# Nanobody substitutions against a bacterial DUF4258 domain-containing protein

The nanobody covered a patch of strands and adjoining loops on a bacterial DUF4258 domain-containing protein. This surface offered a phenylalanine, a valine, arginines and accessible backbone groups on the strands, with prolines in the flanking loops.

Target sequence: MADSNKFLVNYELTEHAKIRIIERKISLNWIQTTLSAPQRVEFDLKDPTLRHAFAVISECDNRVLRVIYNGTTTPNKIVSVYFDRKLRGKL

Starting nanobody (VHH): QVQLVETGGGLVQPGGSLRLSCTASGFTDDKLADNWVRQAPGKGLEWLSLIISESGKTSYADSVKGRFTISRDNAKNTLYLQMNSLQPDDTAVYFCARETIVRRGGYEELRTHWGQGTQVTVSS

This is the structural model for those sequences.
């Protein structure tokens, strides 16, 4: 049984991330869900300040949302967001 | 009981050096990274450095790059921060912070644990 996570995660969006969210029609609610209840978390291979959080978005045909954020800032800063097609059905 | 304890703070003259230690105990979660963070009087938290547990890869904030060195002794479960060429702007409470991960029912939860902090004062 999946945990219900009702706590909001505090974050900021870069201008790049804001543009990507609009272009890709990504709901802020999906970002919040992914940050508050990720199904996978990884450190970025090249930049140790960045983390990748992943979640399946059932409202969007079970596509996998990847949220890339700088975890060393307060609030955490989201630098990129997109649906990762290679992980669909594989998370 | 999970605990992080910083030691090694104190009063030092400009240009001086200090080595901070952070000893961890009671952790059972998977360790992902250890960090040093500081808070100067009247200011917010400033991240300084981290070391990734698995790879040993390090990163530094520009404000301390070249002057501060993060290191660890896994046998002693201790994190270090060597601070050289200290200036009055380095005056702050210094905290270590450990990032861990817990797996629960198909979810992964990133947790951050904080020490109590140790005061560093750089003054002539």
């Amino acid at each position: 049984m999946a945990d219900s996570n009702k706590f909001l995660v505090n974050y900021e969006l870069t201008e790049h991330a804001k543009i990507r969210i609009i272009e890709r029609k990504i709901s802020l609610n999906w970002i919040q869900t992914t940050l508050s209840a990720p199904q996978r978390v990884e450190f970025d291979l090249k930049d140790p300040t960045l983390r990748h959080a992943f979640a399946v978005i059932s409202e969007c045909d079970n596509r996998v949302l990847r949220v890339i954020y700088n975890g060393t800032t307060t609030p955490n800063k989201i630098v990129s967001v997109y649906f990762d097609r290679k992980l669909r059905g594989k998370l | 009981q999970v605990q992080l304890v910083e030691t090694g703070g104190g009063l030092v003259q400009p240009g001086g050096s200090l080595r901070l230690s952070c000893t961890a105990s009671g952790f059972t979660d998977d360790k992902l990274a250890d960090n040093w963070v500081r808070q100067a009087p009247g200011k917010g938290l400033e991240w300084l450095s981290l070391i990734i547990s698995e790879s040993g890869k390090t990163s530094y904030a520009d404000s301390v790059k070249g002057r501060f060195t993060i290191s660890r002794d896994n046998a002693k479960n201790t994190l270090y921060l060597q601070m050289n060429s200290l200036q009055p702007d380095d005056t702050a409470v210094y905290f270590c912070a450990r990032e861990t991960i817990v797996r629960r029912g198909g979810y992964e939860e990133l947790r951050t644990h904080w020490g109590q902090g140790t005061q560093v004062t750089v003054s002539s």

All structures and outcomes described here were predicted by computation, and none was measured. Residues are numbered sequentially along each chain, not by an antibody scheme.

In the starting model, binder L32, A33 and I52 gathered around target F43, while L50, I52, K57 and S59 of CDR2 surrounded target P48. From CDR3, E99 formed a salt bridge with target R51, and Y107 and E108 lay along the target stretch from A37 to V41. Framework W47 rested against target T72. Each trial was compared with its parent, the best design at that point.

## Trial 1: I52L

I52L, in CDR2, was predicted to improve binding. Leucine lay against target F43 and P48, just as isoleucine had, so the contacts alone did not explain the gain. Moving the side-chain branch farther from the backbone may have allowed a better fit between the two rings. This variant became the parent.

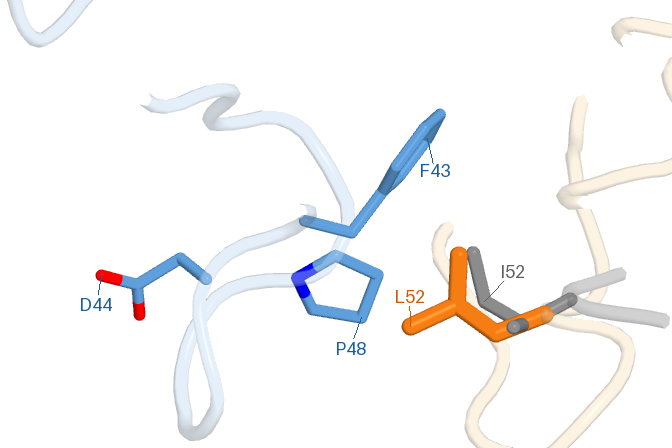
I52L with target F43, D44 and P48, showing the old side chain in gray, the new one in orange and target residues in blue. Only one of the repeated predictions is pictured each time, with dashes for its possible hydrogen bonds; only those that persist from model to model count as bonds in the text.

## Trial 2: S59I

The CDR2 substitution S59I caused a large predicted loss. Serine had sat against target P48, whereas the isoleucine variant could not be placed reliably on the target. A bulkier, branched side chain may have crowded the proline loop. S59 was retained.

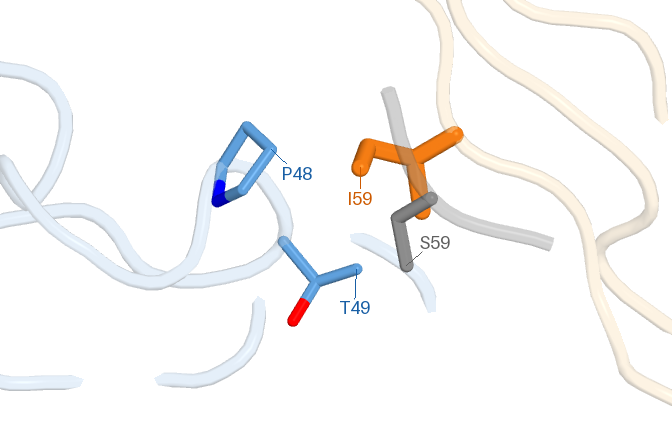
S59I beside target P48 and T49.

## Trial 3: E108Q

With E108Q in CDR3, predicted binding was reduced. Glutamine preserved the glutamate's contacts: a main-chain hydrogen bond with target P38, packing against Q39 and R40, and a hydrogen bond to the V41 backbone. Since the shape was similar, the likely cost was the loss of negative charge near target R40, although no salt bridge had been modelled there. The parent stood.

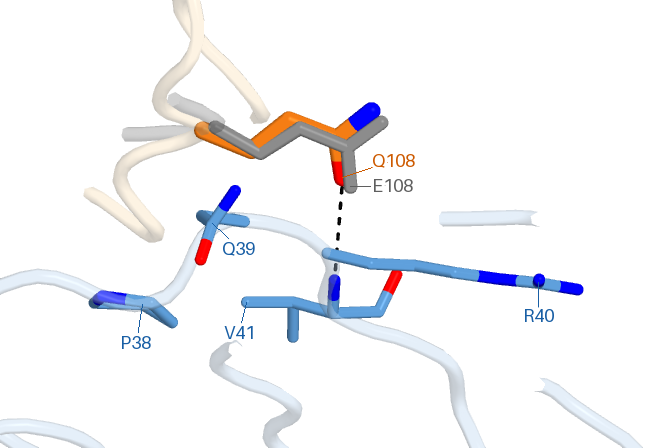
E108Q with target P38, Q39, R40 and V41.

## Trial 4: E108R

E108R underperformed the parent in silico by a wide margin and was dropped. Glutamate had tracked the target from P38 to V41, but no dependable binding orientation emerged with arginine. A longer, positive side chain beside target R40 could have added repulsion and crowding, in keeping with the milder loss on neutralizing the charge.

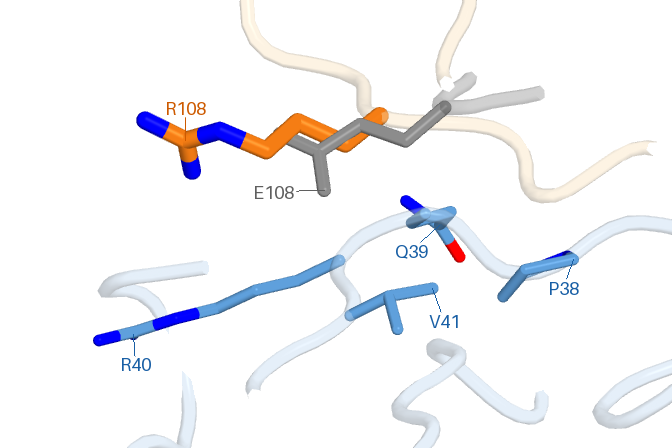
E108R alongside the target segment from P38 to V41.

## Trial 5: L52Y

L52Y was computed to be strongly unfavorable. Leucine had bridged target F43 and P48 from CDR2, and with tyrosine the arrangement of the complex became uncertain. The larger ring may have been hard to accommodate in this particular parent, though there were no reliable contacts to confirm that. Leucine stayed.

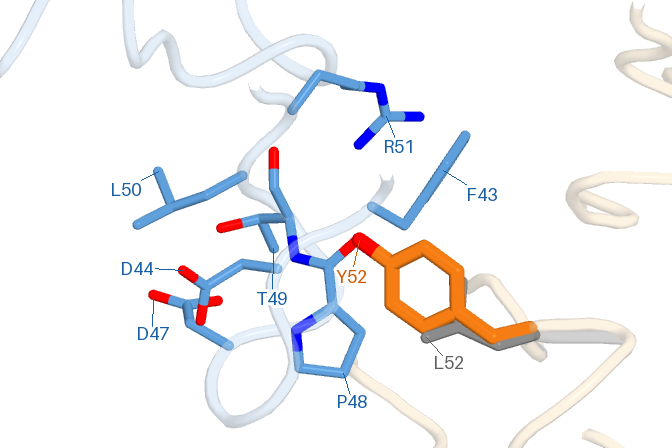
L52Y laid onto the parent's pose, with target F43, D44, D47, P48, T49, L50 and R51.

## Trial 6: L32Y

L32Y, in CDR1, produced a large predicted gain. Leucine had packed against target F43, yet tyrosine only grazed it. The new contacts arose in CDR3, where E99 and I101 reached target F43 and L110 met target V41. Meanwhile, binder S59 lost its contact with target P48.

The benefit therefore appeared to be indirect, perhaps from a shift in the loops that seated CDR3 more closely on the target strand. The new parent carried L32Y/I52L.

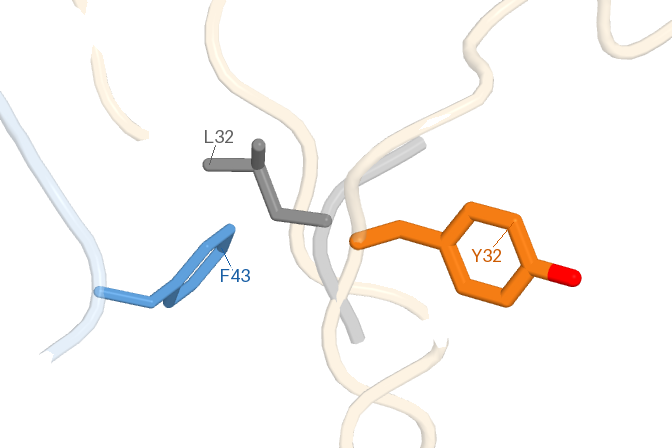
L32Y next to target F43.

## Trial 7: E54I

E54I left predicted binding essentially unchanged. This CDR2 glutamate had only brushed target L45, and isoleucine made no consistent contact with the target. Adding a hydrophobic group near a leucine apparently offered little when the two did not pack together. E54 was kept.

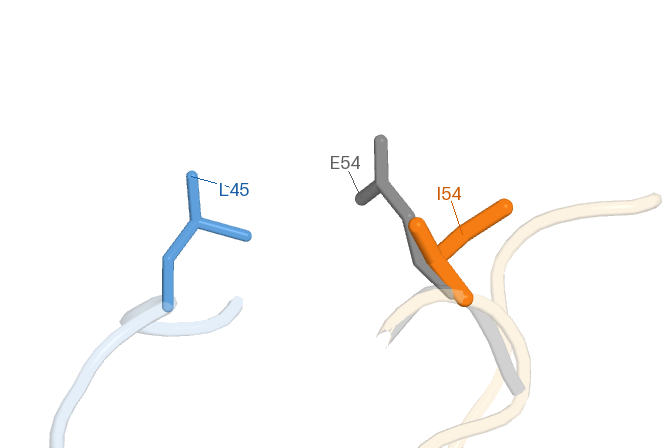
E54I near target L45.

## Trial 8: L52Y

L52Y, now made in the parent carrying Y32, was computed to be roughly neutral and was not adopted. Tyrosine kept leucine's contact with target F43 but not with P48. Binder L50 gained packing against target T49, and binder E54 against target L45. In exchange, binder K57 lost its hydrogen bond to the target L45 backbone, and binder L110 left target V41.

The same substitution had brought a large predicted loss in trial 5, and the two parents differed only at position 32. Tolerance for a ring at 52 thus depended on CDR1, possibly because closer CDR3 packing let CDR2 adjust.

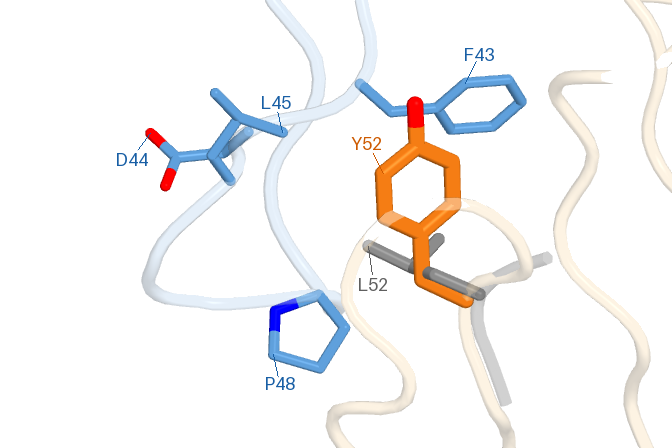
L52Y with target F43, D44, L45 and P48.

## Trial 9: I101N

I101N, in CDR3, was predicted to impair binding. Isoleucine had covered target V41 and F43, while asparagine gave up that packing and hydrogen-bonded to the V41 backbone. The polar bond seemingly did not compensate for uncovering this hydrophobic patch, and I101 remained.

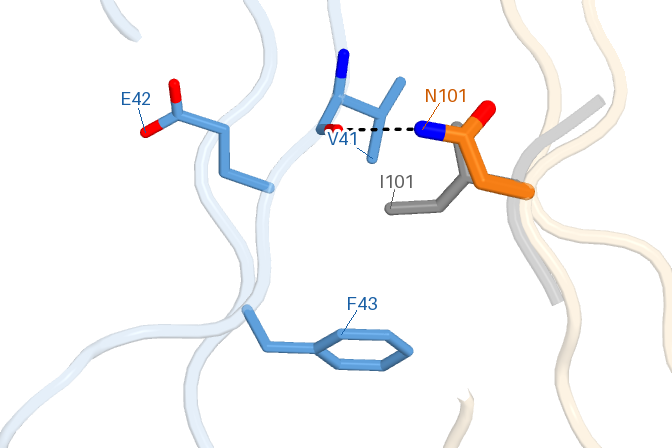
I101N facing target V41, E42 and F43.

## Trial 10: L110W

The CDR3 variant L110W performed about as well as the parent in silico. Tryptophan retained leucine's contacts with target V41, F43 and R51, extended to E42 and formed a hydrogen bond with Y69. However, binder E99 lost its packing against target F43, which may have offset the additions. The broader footprint brought no clear advantage, so leucine was kept.

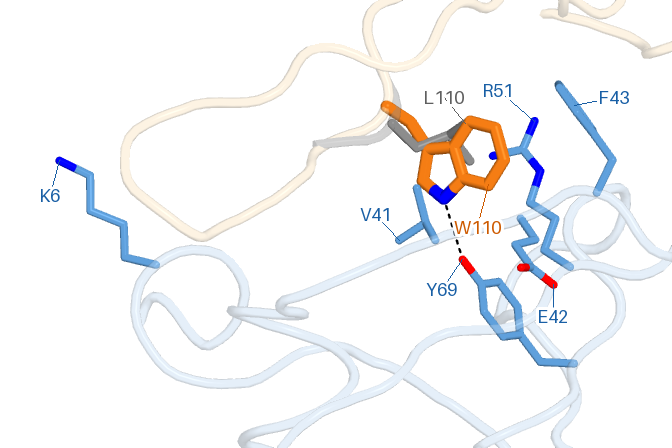
L110W among target K6, V41, E42, F43, R51 and Y69.

## Trial 11: L52M

Predicted binding was little changed by L52M. Methionine spanned target F43 and P48 as leucine had, suggesting that a flexible hydrophobic chain of similar volume could fill the same role. The substitution was not carried forward.

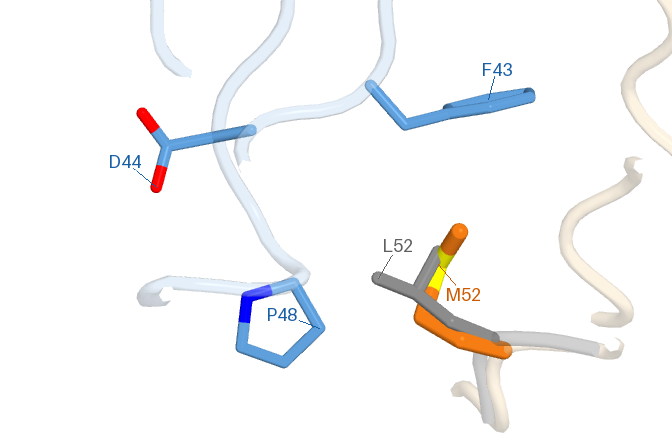
L52M with target F43, D44 and P48.

## Trial 12: E54L

E54L gave neither a clear predicted gain nor a loss. Glutamate's marginal contact with target L45 gave way to a leucine with no stable partner, although binder L50 picked up target T49. Together with E54I, this suggested that position 54 was too peripheral to contribute much. The parent was retained.

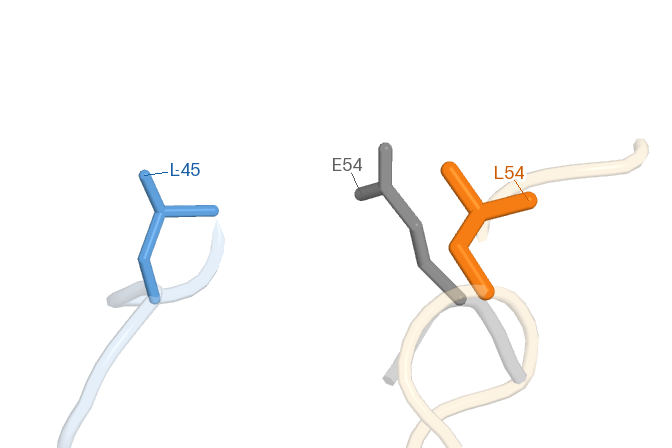
E54L near target L45.

## Trial 13: E108D

E108D was about level with the parent in silico and did not replace it. Aspartate kept the hydrogen bonds to the target P38 and V41 backbones and the packing against R40 and V41, but no longer reached Q39. Binder K57 also lost its bond to the target L45 backbone, and binder L110 its contact with target V41.

Glutamine had preserved the contacts and underperformed, whereas aspartate shed some and held level. Although the parents differed, this pointed to charge mattering more than length.

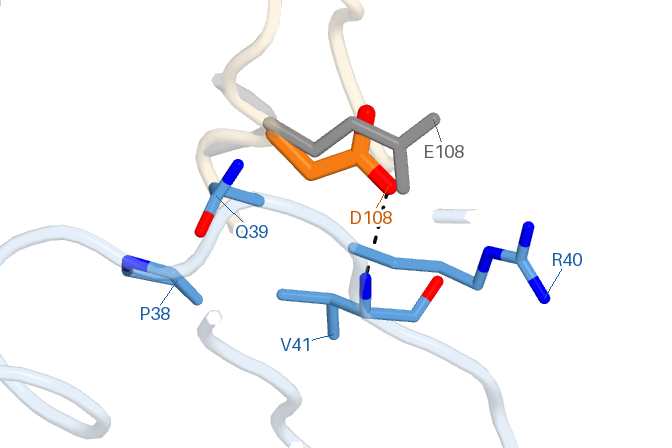
E108D with target P38, Q39, R40 and V41.

## Trial 14: G106L

G106L, in CDR3, had no appreciable effect on predicted binding. Glycine and leucine each made only glancing contact with target Q39, so the added side chain probably lay mostly outside the interface. Glycine stayed.

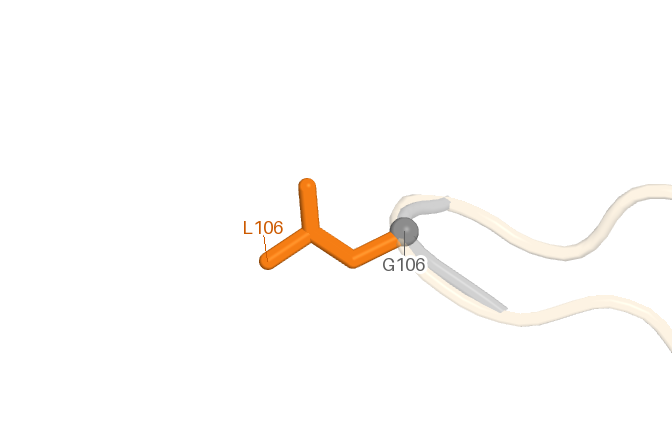
G106L, with no target residue close enough to be drawn.

## Trial 15: K31I

The CDR1 substitution K31I was computed to be about neutral. Lysine had skimmed target F43, and isoleucine packed against it more fully. That ring was already surrounded by binder side chains, which may explain why another hydrophobic neighbor added little. K31 was retained.

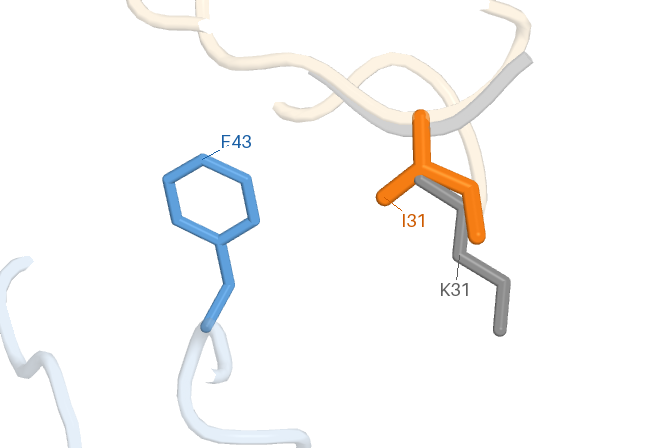
K31I beside target F43.

## Trial 16: T58L

With T58L, predicted binding stayed much the same. Neither threonine nor leucine at this CDR2 position did more than graze target P48, so the extra hydrophobic surface apparently went unused. The parent stood.

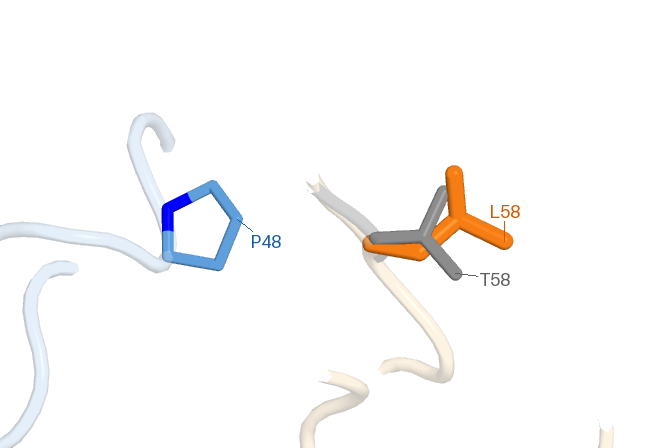
T58L near target P48.

## Trial 17: E99D

E99D roughly matched the parent in silico. The shorter CDR3 acid preserved both the salt bridge with target R51 and the packing against F43, although binder L110 lost contact with target V41 and R51. Either carboxylate seemed able to pair with the arginine. Glutamate was kept.

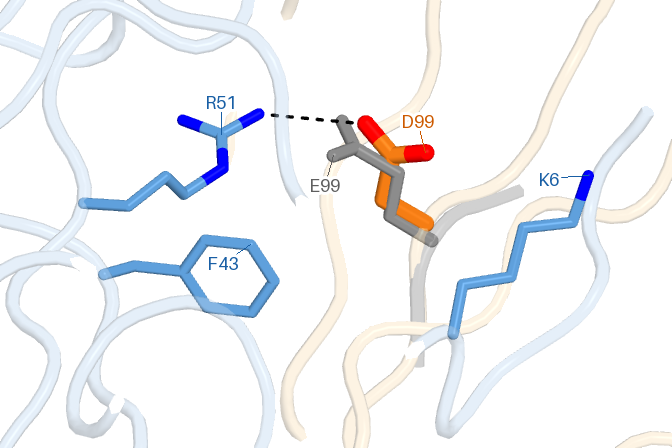
E99D with target K6, F43 and R51.

## Trial 18: I101H

I101H left predicted binding largely unchanged and was not adopted. Like asparagine, histidine traded packing against target V41 for a hydrogen bond to its backbone, but it stayed in contact with F43. Elsewhere, binder E99 left target F43 and binder E108 left target Q39. The contrast with I101N suggested that position 101 tolerated polarity as long as the side chain still covered the phenylalanine.

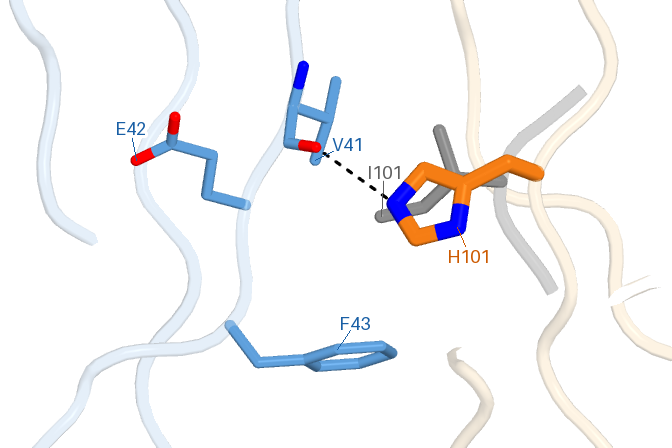
I101H facing target V41, E42 and F43.

## Trial 19: L50D

L50D, in CDR2, was predicted to impair binding severely. The binder's leucine had rested against target P48, and the aspartate variant yielded no trustworthy model of the complex. Burying a charge against a nonpolar proline ring would be costly, which offered a plausible explanation. Leucine was retained.

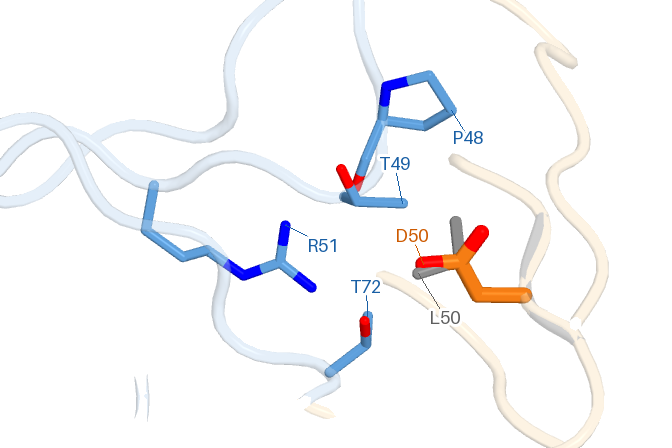
Binder L50D laid onto the parent's pose, with target P48, T49, R51 and T72.

## The final design and what this target favored

The best design carried L32Y/I52L. It far outperformed the starting nanobody in silico, and its interface was predicted with confidence.

Final sequence: QVQLVETGGGLVQPGGSLRLSCTASGFTDDKYADNWVRQAPGKGLEWLSLILSESGKTSYADSVKGRFTISRDNAKNTLYLQMNSLQPDDTAVYFCARETIVRRGGYEELRTHWGQGTQVTVSS

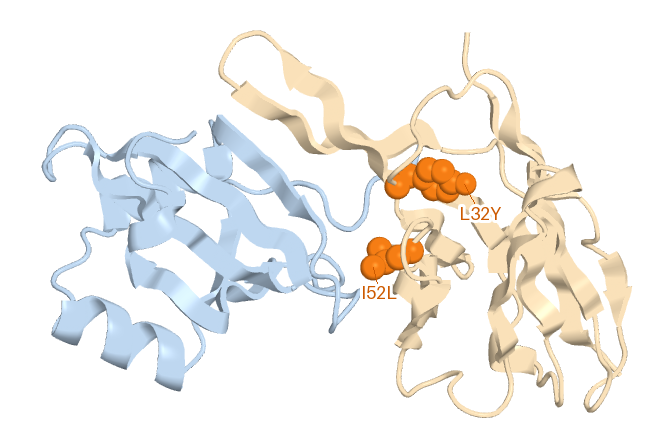
The whole final complex, with the target in pale blue, the binder in pale orange and the side chains changed by L32Y/I52L as orange spheres.

The predictions favored nonpolar packing around target F43, V41 and P48. Binder A33, L52, E99, I101 and L110 surrounded F43, with I101 and L110 also covering V41, while binder L50, L52 and K57 met P48. Leucine or methionine suited position 52, isoleucine or histidine suited 101, and leucine or tryptophan suited 110. Tyrosine at 32 gave the largest predicted gain, apparently by improving its neighbors' contacts.

The models also favored an acid of either length at binder position 108, near target R40, and accepted either acid at 99, opposite target R51. Binder K57, R103 and E108 hydrogen-bonded to the target backbone. Binder W47 and Y107, which were never varied, completed the footprint on target T72 and on A37 and Q39, respectively.

The predictions argued against aspartate at binder position 50, isoleucine at 59, asparagine at 101, glutamine or arginine at 108, and tyrosine at 52 unless Y32 was present. Added hydrophobicity at 31, 54, 58 or 106 brought no predicted benefit.